# A minibinder for ribosome-binding factor A

The target was ribosome-binding factor A from an unclassified cyanobacterium, a protein that helps the small ribosomal subunit mature. Its binding site combined a largely hydrophobic face of the C-terminal helix with nearby strands and an earlier helical segment.

Target sequence: MANSRRIEKVSSLIKREVSQMLINEIKDDRVGAGMVSITHVEVSGDLQHAKVFVSIYGTSEAKKETMEGLKACTSFVRRSLGQKINLRHTPEIRFMEDSSLEKGDQLIQLINRITPLEEEEVGAEE

Starting binder, 70 residues in three helices: SDKLIKKLALFFLNYDGEVEPDVAETFAENIFQWVYKKFKKQGDGSDEEAKEKAEKLIEKALKILIKQQQ

Structure prediction before any mutation:
Amino acid sequence: MANSRRIEKVSSLIKREVSQMLINEIKDDRVGAGMVSITHVEVSGDLQHAKVFVSIYGTSEAKKETMEGLKACTSFVRRSLGQKINLRHTPEIRFMEDSSLEKGDQLIQLINRITPLEEEEVGAEE
Amino acid sequence: SDKLIKKLALFFLNYDGEVEPDVAETFAENIFQWVYKKFKKQGDGSDEEAKEKAEKLIEKALKILIKQQQ
């Protein structure tokens, strides 16, 4: 079993690298339906499993679609992680849904309503 | 941009006192990247144009939200 210091280092590496993949490398359109924020990563003592906790912002439908996309990307995420963190055995990855901030949900929903294929004005305050 | 990130972070700190400043700043960064990616995916132009469009959209949305609370 790995000690707590090693577990923390691996957790931090996974959080950092998966956060970058979400920004730069994951191409499944469902993952962009809501805005994803990784809250923390829990790595098992034998380094075989990692739970990646995510908060997803948007409507309930966007959250479901995003989780489906993340689950569909687990094999890609694990493979890419193995190339980046140089462990003998790359942990199996599982995305877990965490709670989201209500004001964050409201902001993301508003952004979606006023974004980008929209030809008419939103925000009736003129 | 750094100005927008700070504005977003302050918005969340003002609404939820349990949010740590570094968490609020990371959250604001994530919002910017998420919107920026949408404009880059449209394939319009330079990275600078996508950044400007993202900033303007986020500022517009934030302005609307703040007014709705008054």

At the start, binder helix 1 lay against target K103, G104 and L107. Helix 2 crossed target I23, G32 to S37, and I108, while helix 3 followed the target from Q106 to T115.

All structures and binding outcomes described here came from computational prediction, and none was measured. Each candidate carried one binder mutation and was compared with the parent sequence, meaning the best design up to that point.

1. Q69N, at the end of helix 3, left predicted binding about the same. The glutamine had only grazed target K103, whereas the shorter asparagine formed a hydrogen bond with it. Such a bond near a chain end may be worth little because water competes for both partners. The parent sequence was retained.

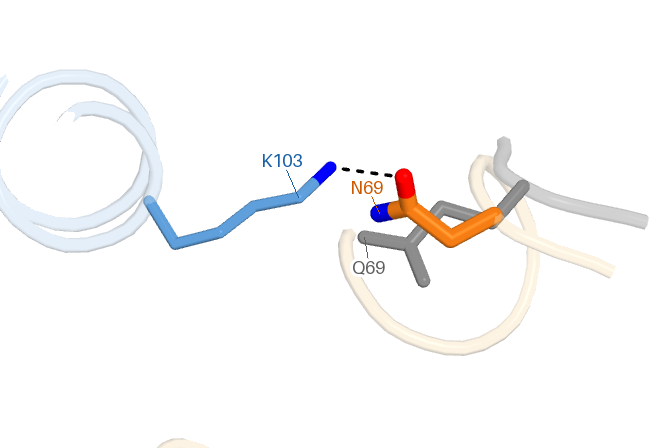
Q69N beside target K103, with the old side chain in gray, the new one in orange and the target residue in blue. These views use one predicted model apiece and draw its polar contacts as dashes; the discussion ignores those that don't recur across predictions.

2. Q42V, in helix 2, performed on a par with the parent sequence in silico and was not adopted. Glutamine had brushed target P116, and valine brushed target L117 instead. This position seemed too peripheral for a hydrophobic side chain to bury much surface.

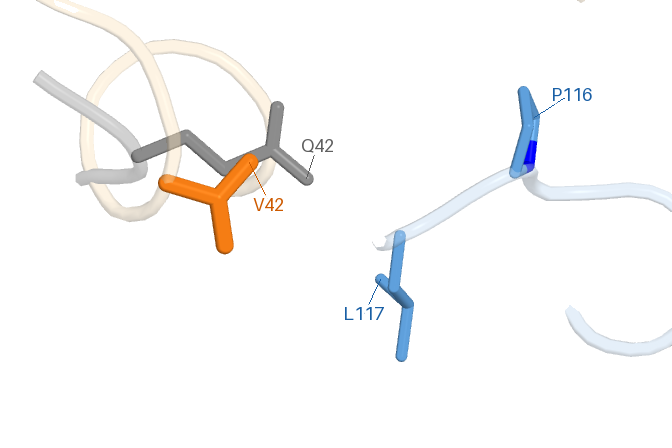
Q42V with target P116 and L117.

3. A61T, in helix 3, was predicted to bind worse. Alanine had rested against target L110. Threonine also reached target I111, and binder I31 gained a contact with target L107, so lost contacts did not explain the result. The larger, partly polar side chain may have fitted poorly in a tight hydrophobic space. Alanine stayed.

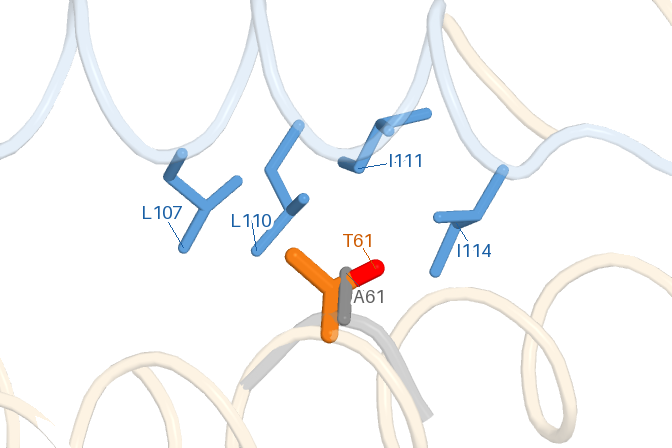
A61T among target L107, L110, I111 and I114.

4. With K37F, in helix 2, predicted binding was essentially unchanged. Lysine's hydrogen bond to the backbone of target L22 gave way to phenylalanine packing against target I23. Binder W34 also lost contact with target N112, and binder K41 lost its salt bridge to target D29. The new packing may have offset these losses, but the mutation was not kept.

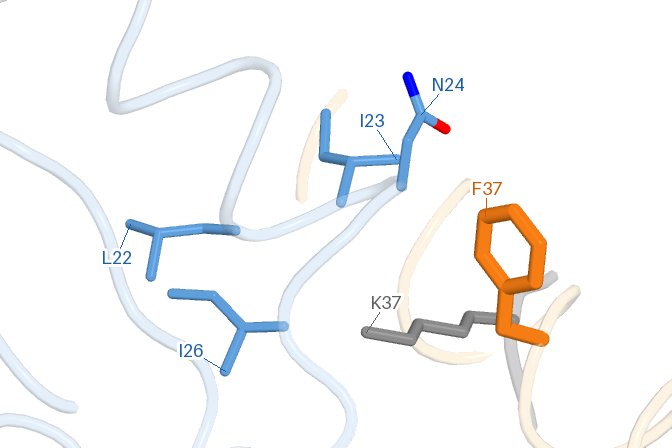
K37F near target L22, I23, N24 and I26.

5. W34Y, in helix 2, underperformed in silico and was dropped. Tryptophan had hydrogen-bonded to the backbone of target G32 and G34 while lying against G34, M35, I108, I111 and N112. Tyrosine kept much of that packing and hydrogen-bonded to target N112, but lost the backbone bonds. Both it and binder L57 lost contact with target I111. The smaller ring apparently could not span the same surfaces.

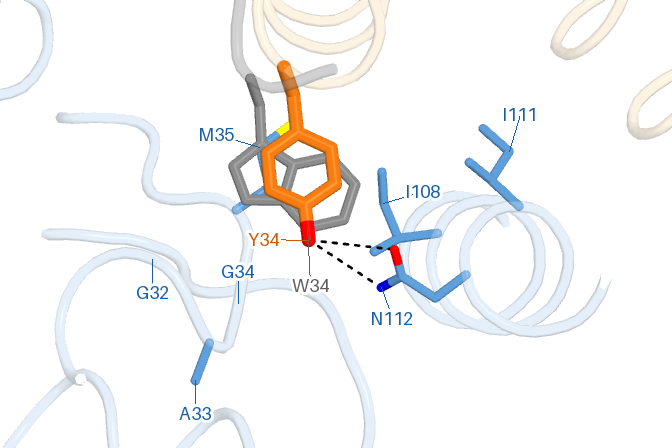
W34Y with target G32, G34, M35, I108, I111 and N112.

6. L57I, in helix 3, made no appreciable difference to predicted binding. Leucine had touched target I111, I114 and T115, of which isoleucine kept only I114. Meanwhile, binder F39 picked up target T115 and binder F11 met target K103, perhaps compensating. The parent sequence kept its leucine.

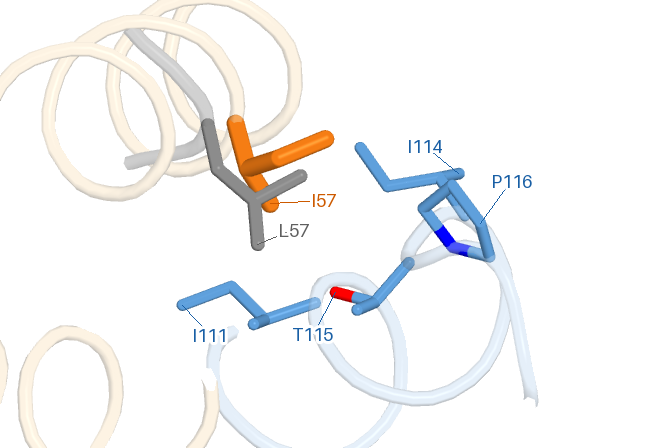
L57I alongside target I111, I114, T115 and P116.

7. Predicted binding was much weaker with N30L, in helix 2. Asparagine had packed against target M35 and hydrogen-bonded to target S37. Leucine kept only the M35 contact, the binder shifted on the target, and binder W34 lost its bond to the target G32 backbone. Leucine's forked shape may have sat badly against the strand while offering nothing in place of the S37 interaction. It was discarded.

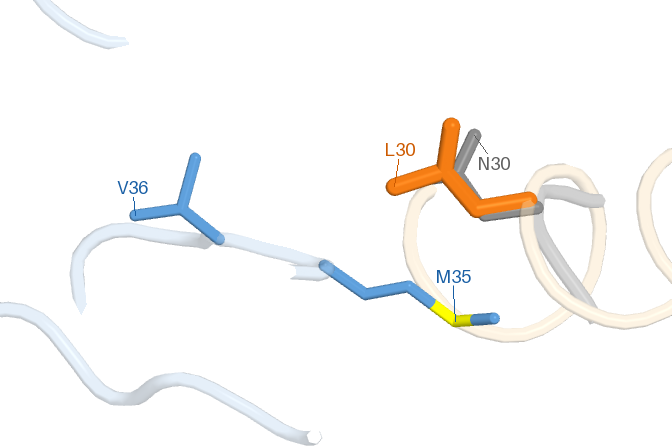
N30L near target M35 and V36, with the old binder superimposed on the new pose.

8. N30G, at the same position, was predicted to bind worse than the parent sequence. Glycine made no bond to target S37 and scarcely reached target M35. Removing the side chain probably left the strand less well covered, and glycine's flexibility may also have loosened helix 2. The candidate was set aside.

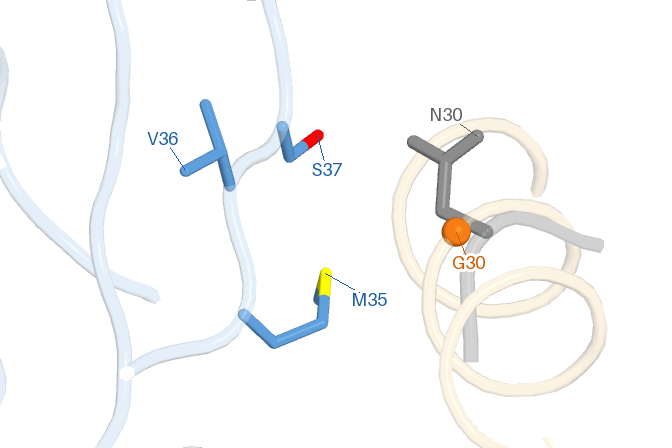
N30G beside target M35, V36 and S37.

9. L65M, in helix 3, outperformed the parent sequence in silico. Methionine preserved leucine's contacts with target Q106 and L107 and extended them to L110. Its longer, unbranched side chain could plausibly bend along the target helix and cover more of the hydrophobic face. This candidate became the parent sequence.

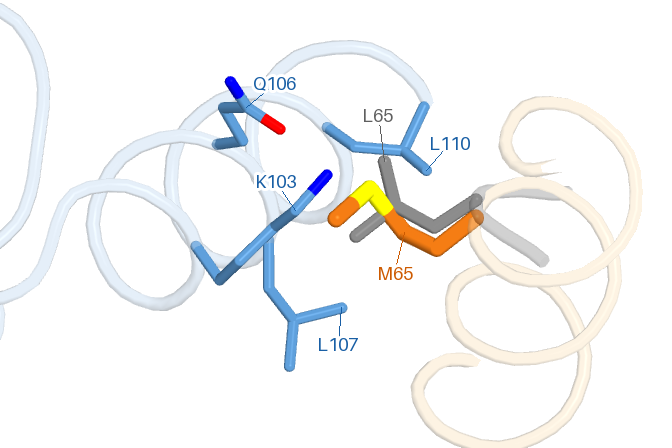
L65M with target K103, Q106, L107 and L110.

10. K60P, in helix 3, weakened predicted binding and was not carried forward. Lysine had leaned on target I114, presumably through the hydrocarbon part of its side chain, while proline made no lasting contact with the target. Proline also lacks the backbone amide hydrogen used in helical bonding, so it may have distorted the helix.

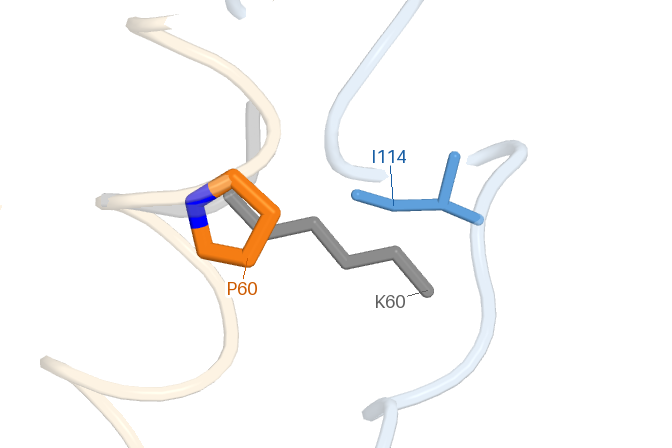
K60P and target I114.

11. N30Y was predicted to bind far worse and was rejected. Where asparagine had met target M35 and S37, no contacts could be assigned to tyrosine, because the binder could not be placed reliably. A bulky, rigid ring may have been hard to accommodate between helix 2 and the target strand.

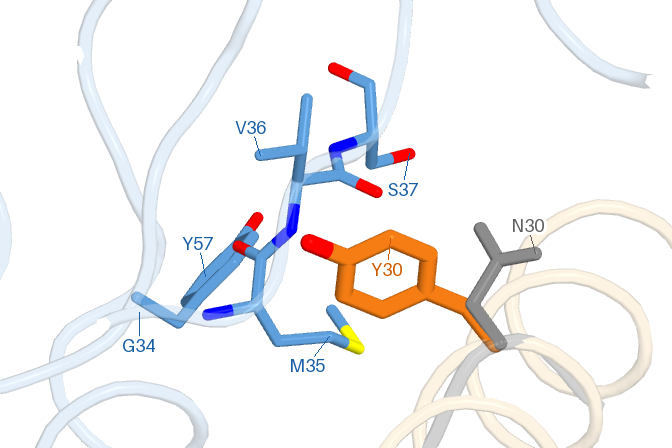
N30Y overlaid on the parent sequence's pose, with target G34, M35, V36, S37 and Y57.

12. Predicted binding was stronger with I31T, in helix 2. Isoleucine had packed against target I108, whereas threonine only skimmed target M35, I108 and I111. Nearby, binder F27 gained a contact with target L107. The smaller residue may have let its neighbors settle more closely, although the contacts did not clearly explain the gain. I31T joined L65M in the parent sequence.

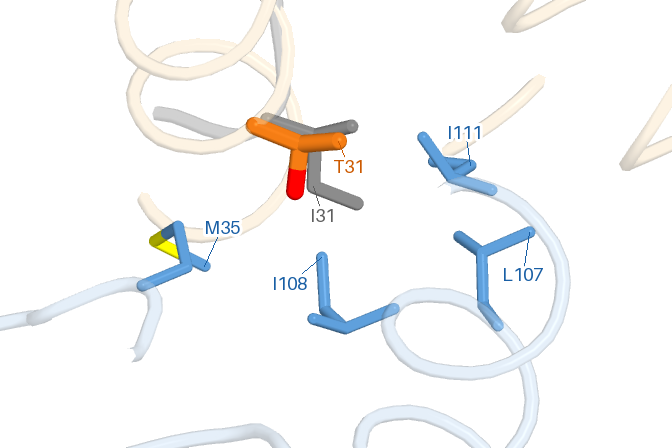
I31T among target M35, L107, I108 and I111.

13. K38N, in helix 2, underperformed severely in silico. Lysine had made only glancing contact with target G32 and N112, yet the candidate had no dependable bound arrangement. Those light contacts did not account for so large a loss. Asparagine's lower tendency to form helices was one possible cause. Lysine was retained.

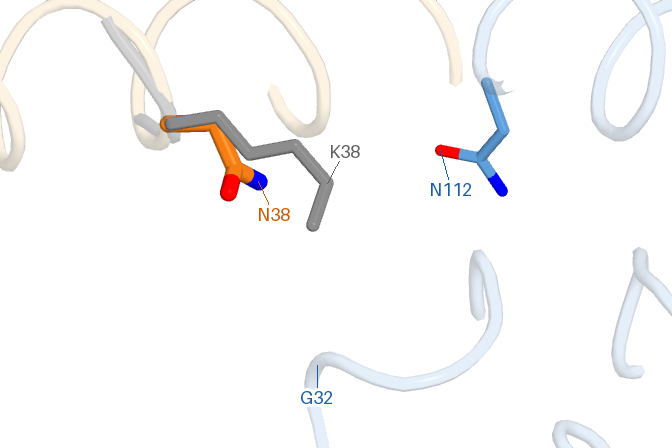
K38N overlaid on the parent sequence's pose, near target G32 and N112.

14. A61W made predicted binding much weaker and was discarded. Alanine had sat against target L110, but with tryptophan the binder's placement became uncertain. Together with the threonine result, this suggested that helix 3 approached the target too closely here to accept much more than a methyl group.

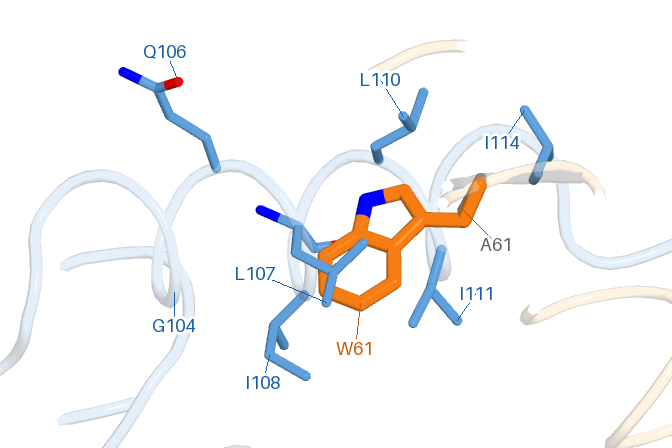
A61W overlaid on the parent sequence's pose, with target L107, L110, I111 and I114.

15. The W34Q candidate was predicted to bind far worse, so tryptophan stayed. In the parent sequence, its ring bonded to the backbone of target G32 and G34 and covered G34, M35 and I108. Glutamine yielded no trustworthy complex. It can donate hydrogen bonds, but that ability was apparently insufficient without a broad aromatic surface.

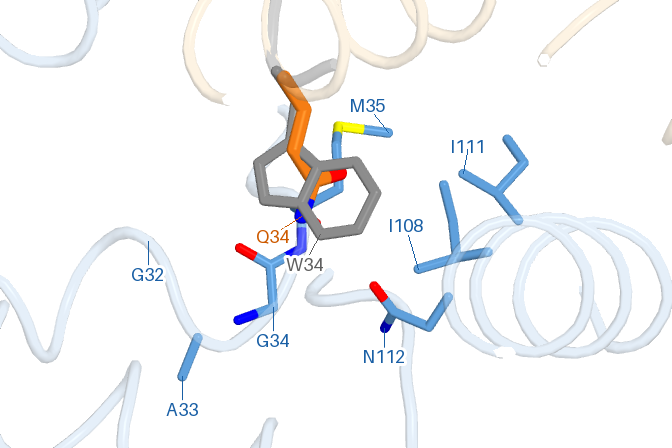
W34Q overlaid on the parent sequence's pose, with target G32, G34, M35 and I108.

16. I58V, in helix 3, roughly matched the parent sequence in silico. Both side chains made only marginal contact with target I111. Elsewhere, binder F27 and A61 gained packing, while binder K37 lost a bond to the target I23 backbone and binder D16 approached the similarly charged target E102. These small changes may have balanced out, and the mutation was not adopted.

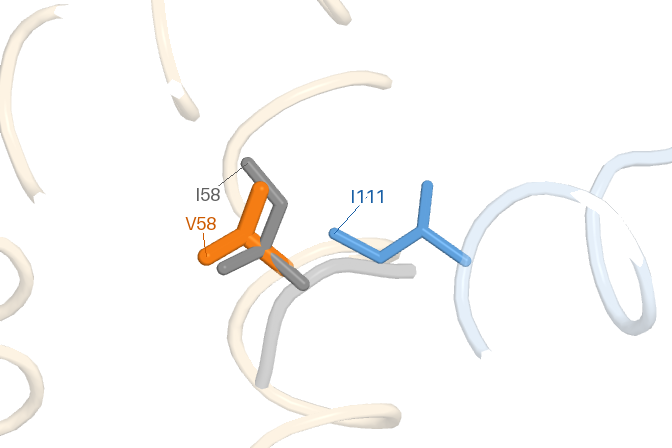
I58V beside target I111.

17. W34I gave much weaker predicted binding and was rejected. No reliable placement emerged to compare with tryptophan's contacts at target G32, G34, M35 and I108. Isoleucine is hydrophobic but has neither a flat ring nor a side-chain hydrogen-bond donor. Taken with tyrosine and glutamine, it suggested that the site favored tryptophan's combination of size, shape and bonding.

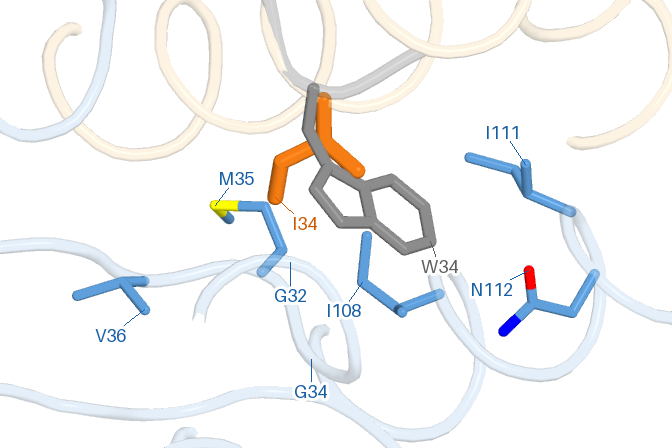
W34I overlaid on the parent sequence's pose, with target G32, G34, M35 and I108.

18. N30M was predicted to bind better and was kept. Methionine exchanged asparagine's contact with target M35 and hydrogen bond to S37 for packing against target L22, I23 and S37. Binder F27 gained a backbone hydrogen bond to target S37, binder D22 formed a salt bridge with target K15, and binder K37 packed against target I23. A slender, flexible chain probably reached a hydrophobic patch that leucine, glycine and tyrosine could not use.

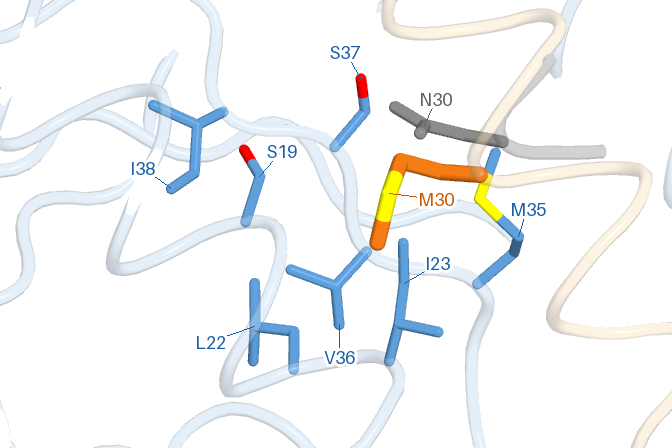
N30M with target L22, I23, M35 and S37.

The best design combined L65M, I31T and N30M. It was predicted to bind far better than the starting binder, and its interface was modelled with confidence.

Final sequence: SDKLIKKLALFFLNYDGEVEPDVAETFAEMTFQWVYKKFKKQGDGSDEEAKEKAEKLIEKALKIMIKQQQ

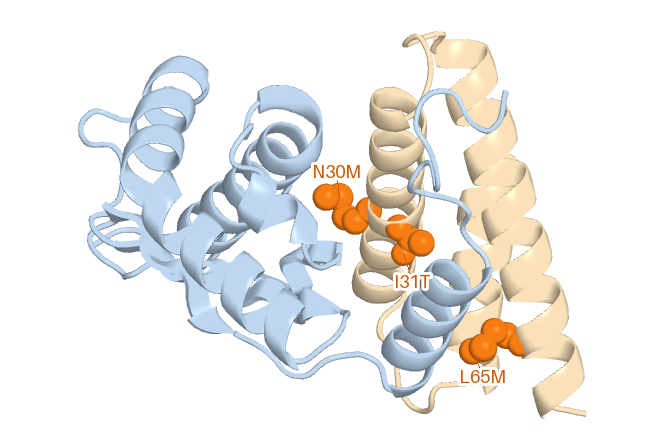
The final complex, with the target in pale blue, the binder in pale orange and the side chains from N30M, I31T and L65M as orange spheres.

The predictions favored a binder that covered the target's C-terminal helix while gripping the adjacent strand. In the final model, binder F12 and F27 covered target L101, G104 and L107, and binder D22 and K41 formed salt bridges with target K15 and D29, respectively, although these four positions were never varied. The substitutions tried at binder positions 37, 42, 57, 58 and 69 changed little.

Among the sensitive binder positions, the predictions favored tryptophan at 34 for both backbone bonding and broad packing, flexible methionines at 30 and 65 to reach hydrophobic patches, a small alanine at 61, and threonine over isoleucine at 31. They argued against replacing W34, enlarging A61, placing leucine, tyrosine or glycine at 30, and introducing asparagine at 38 or proline at 60.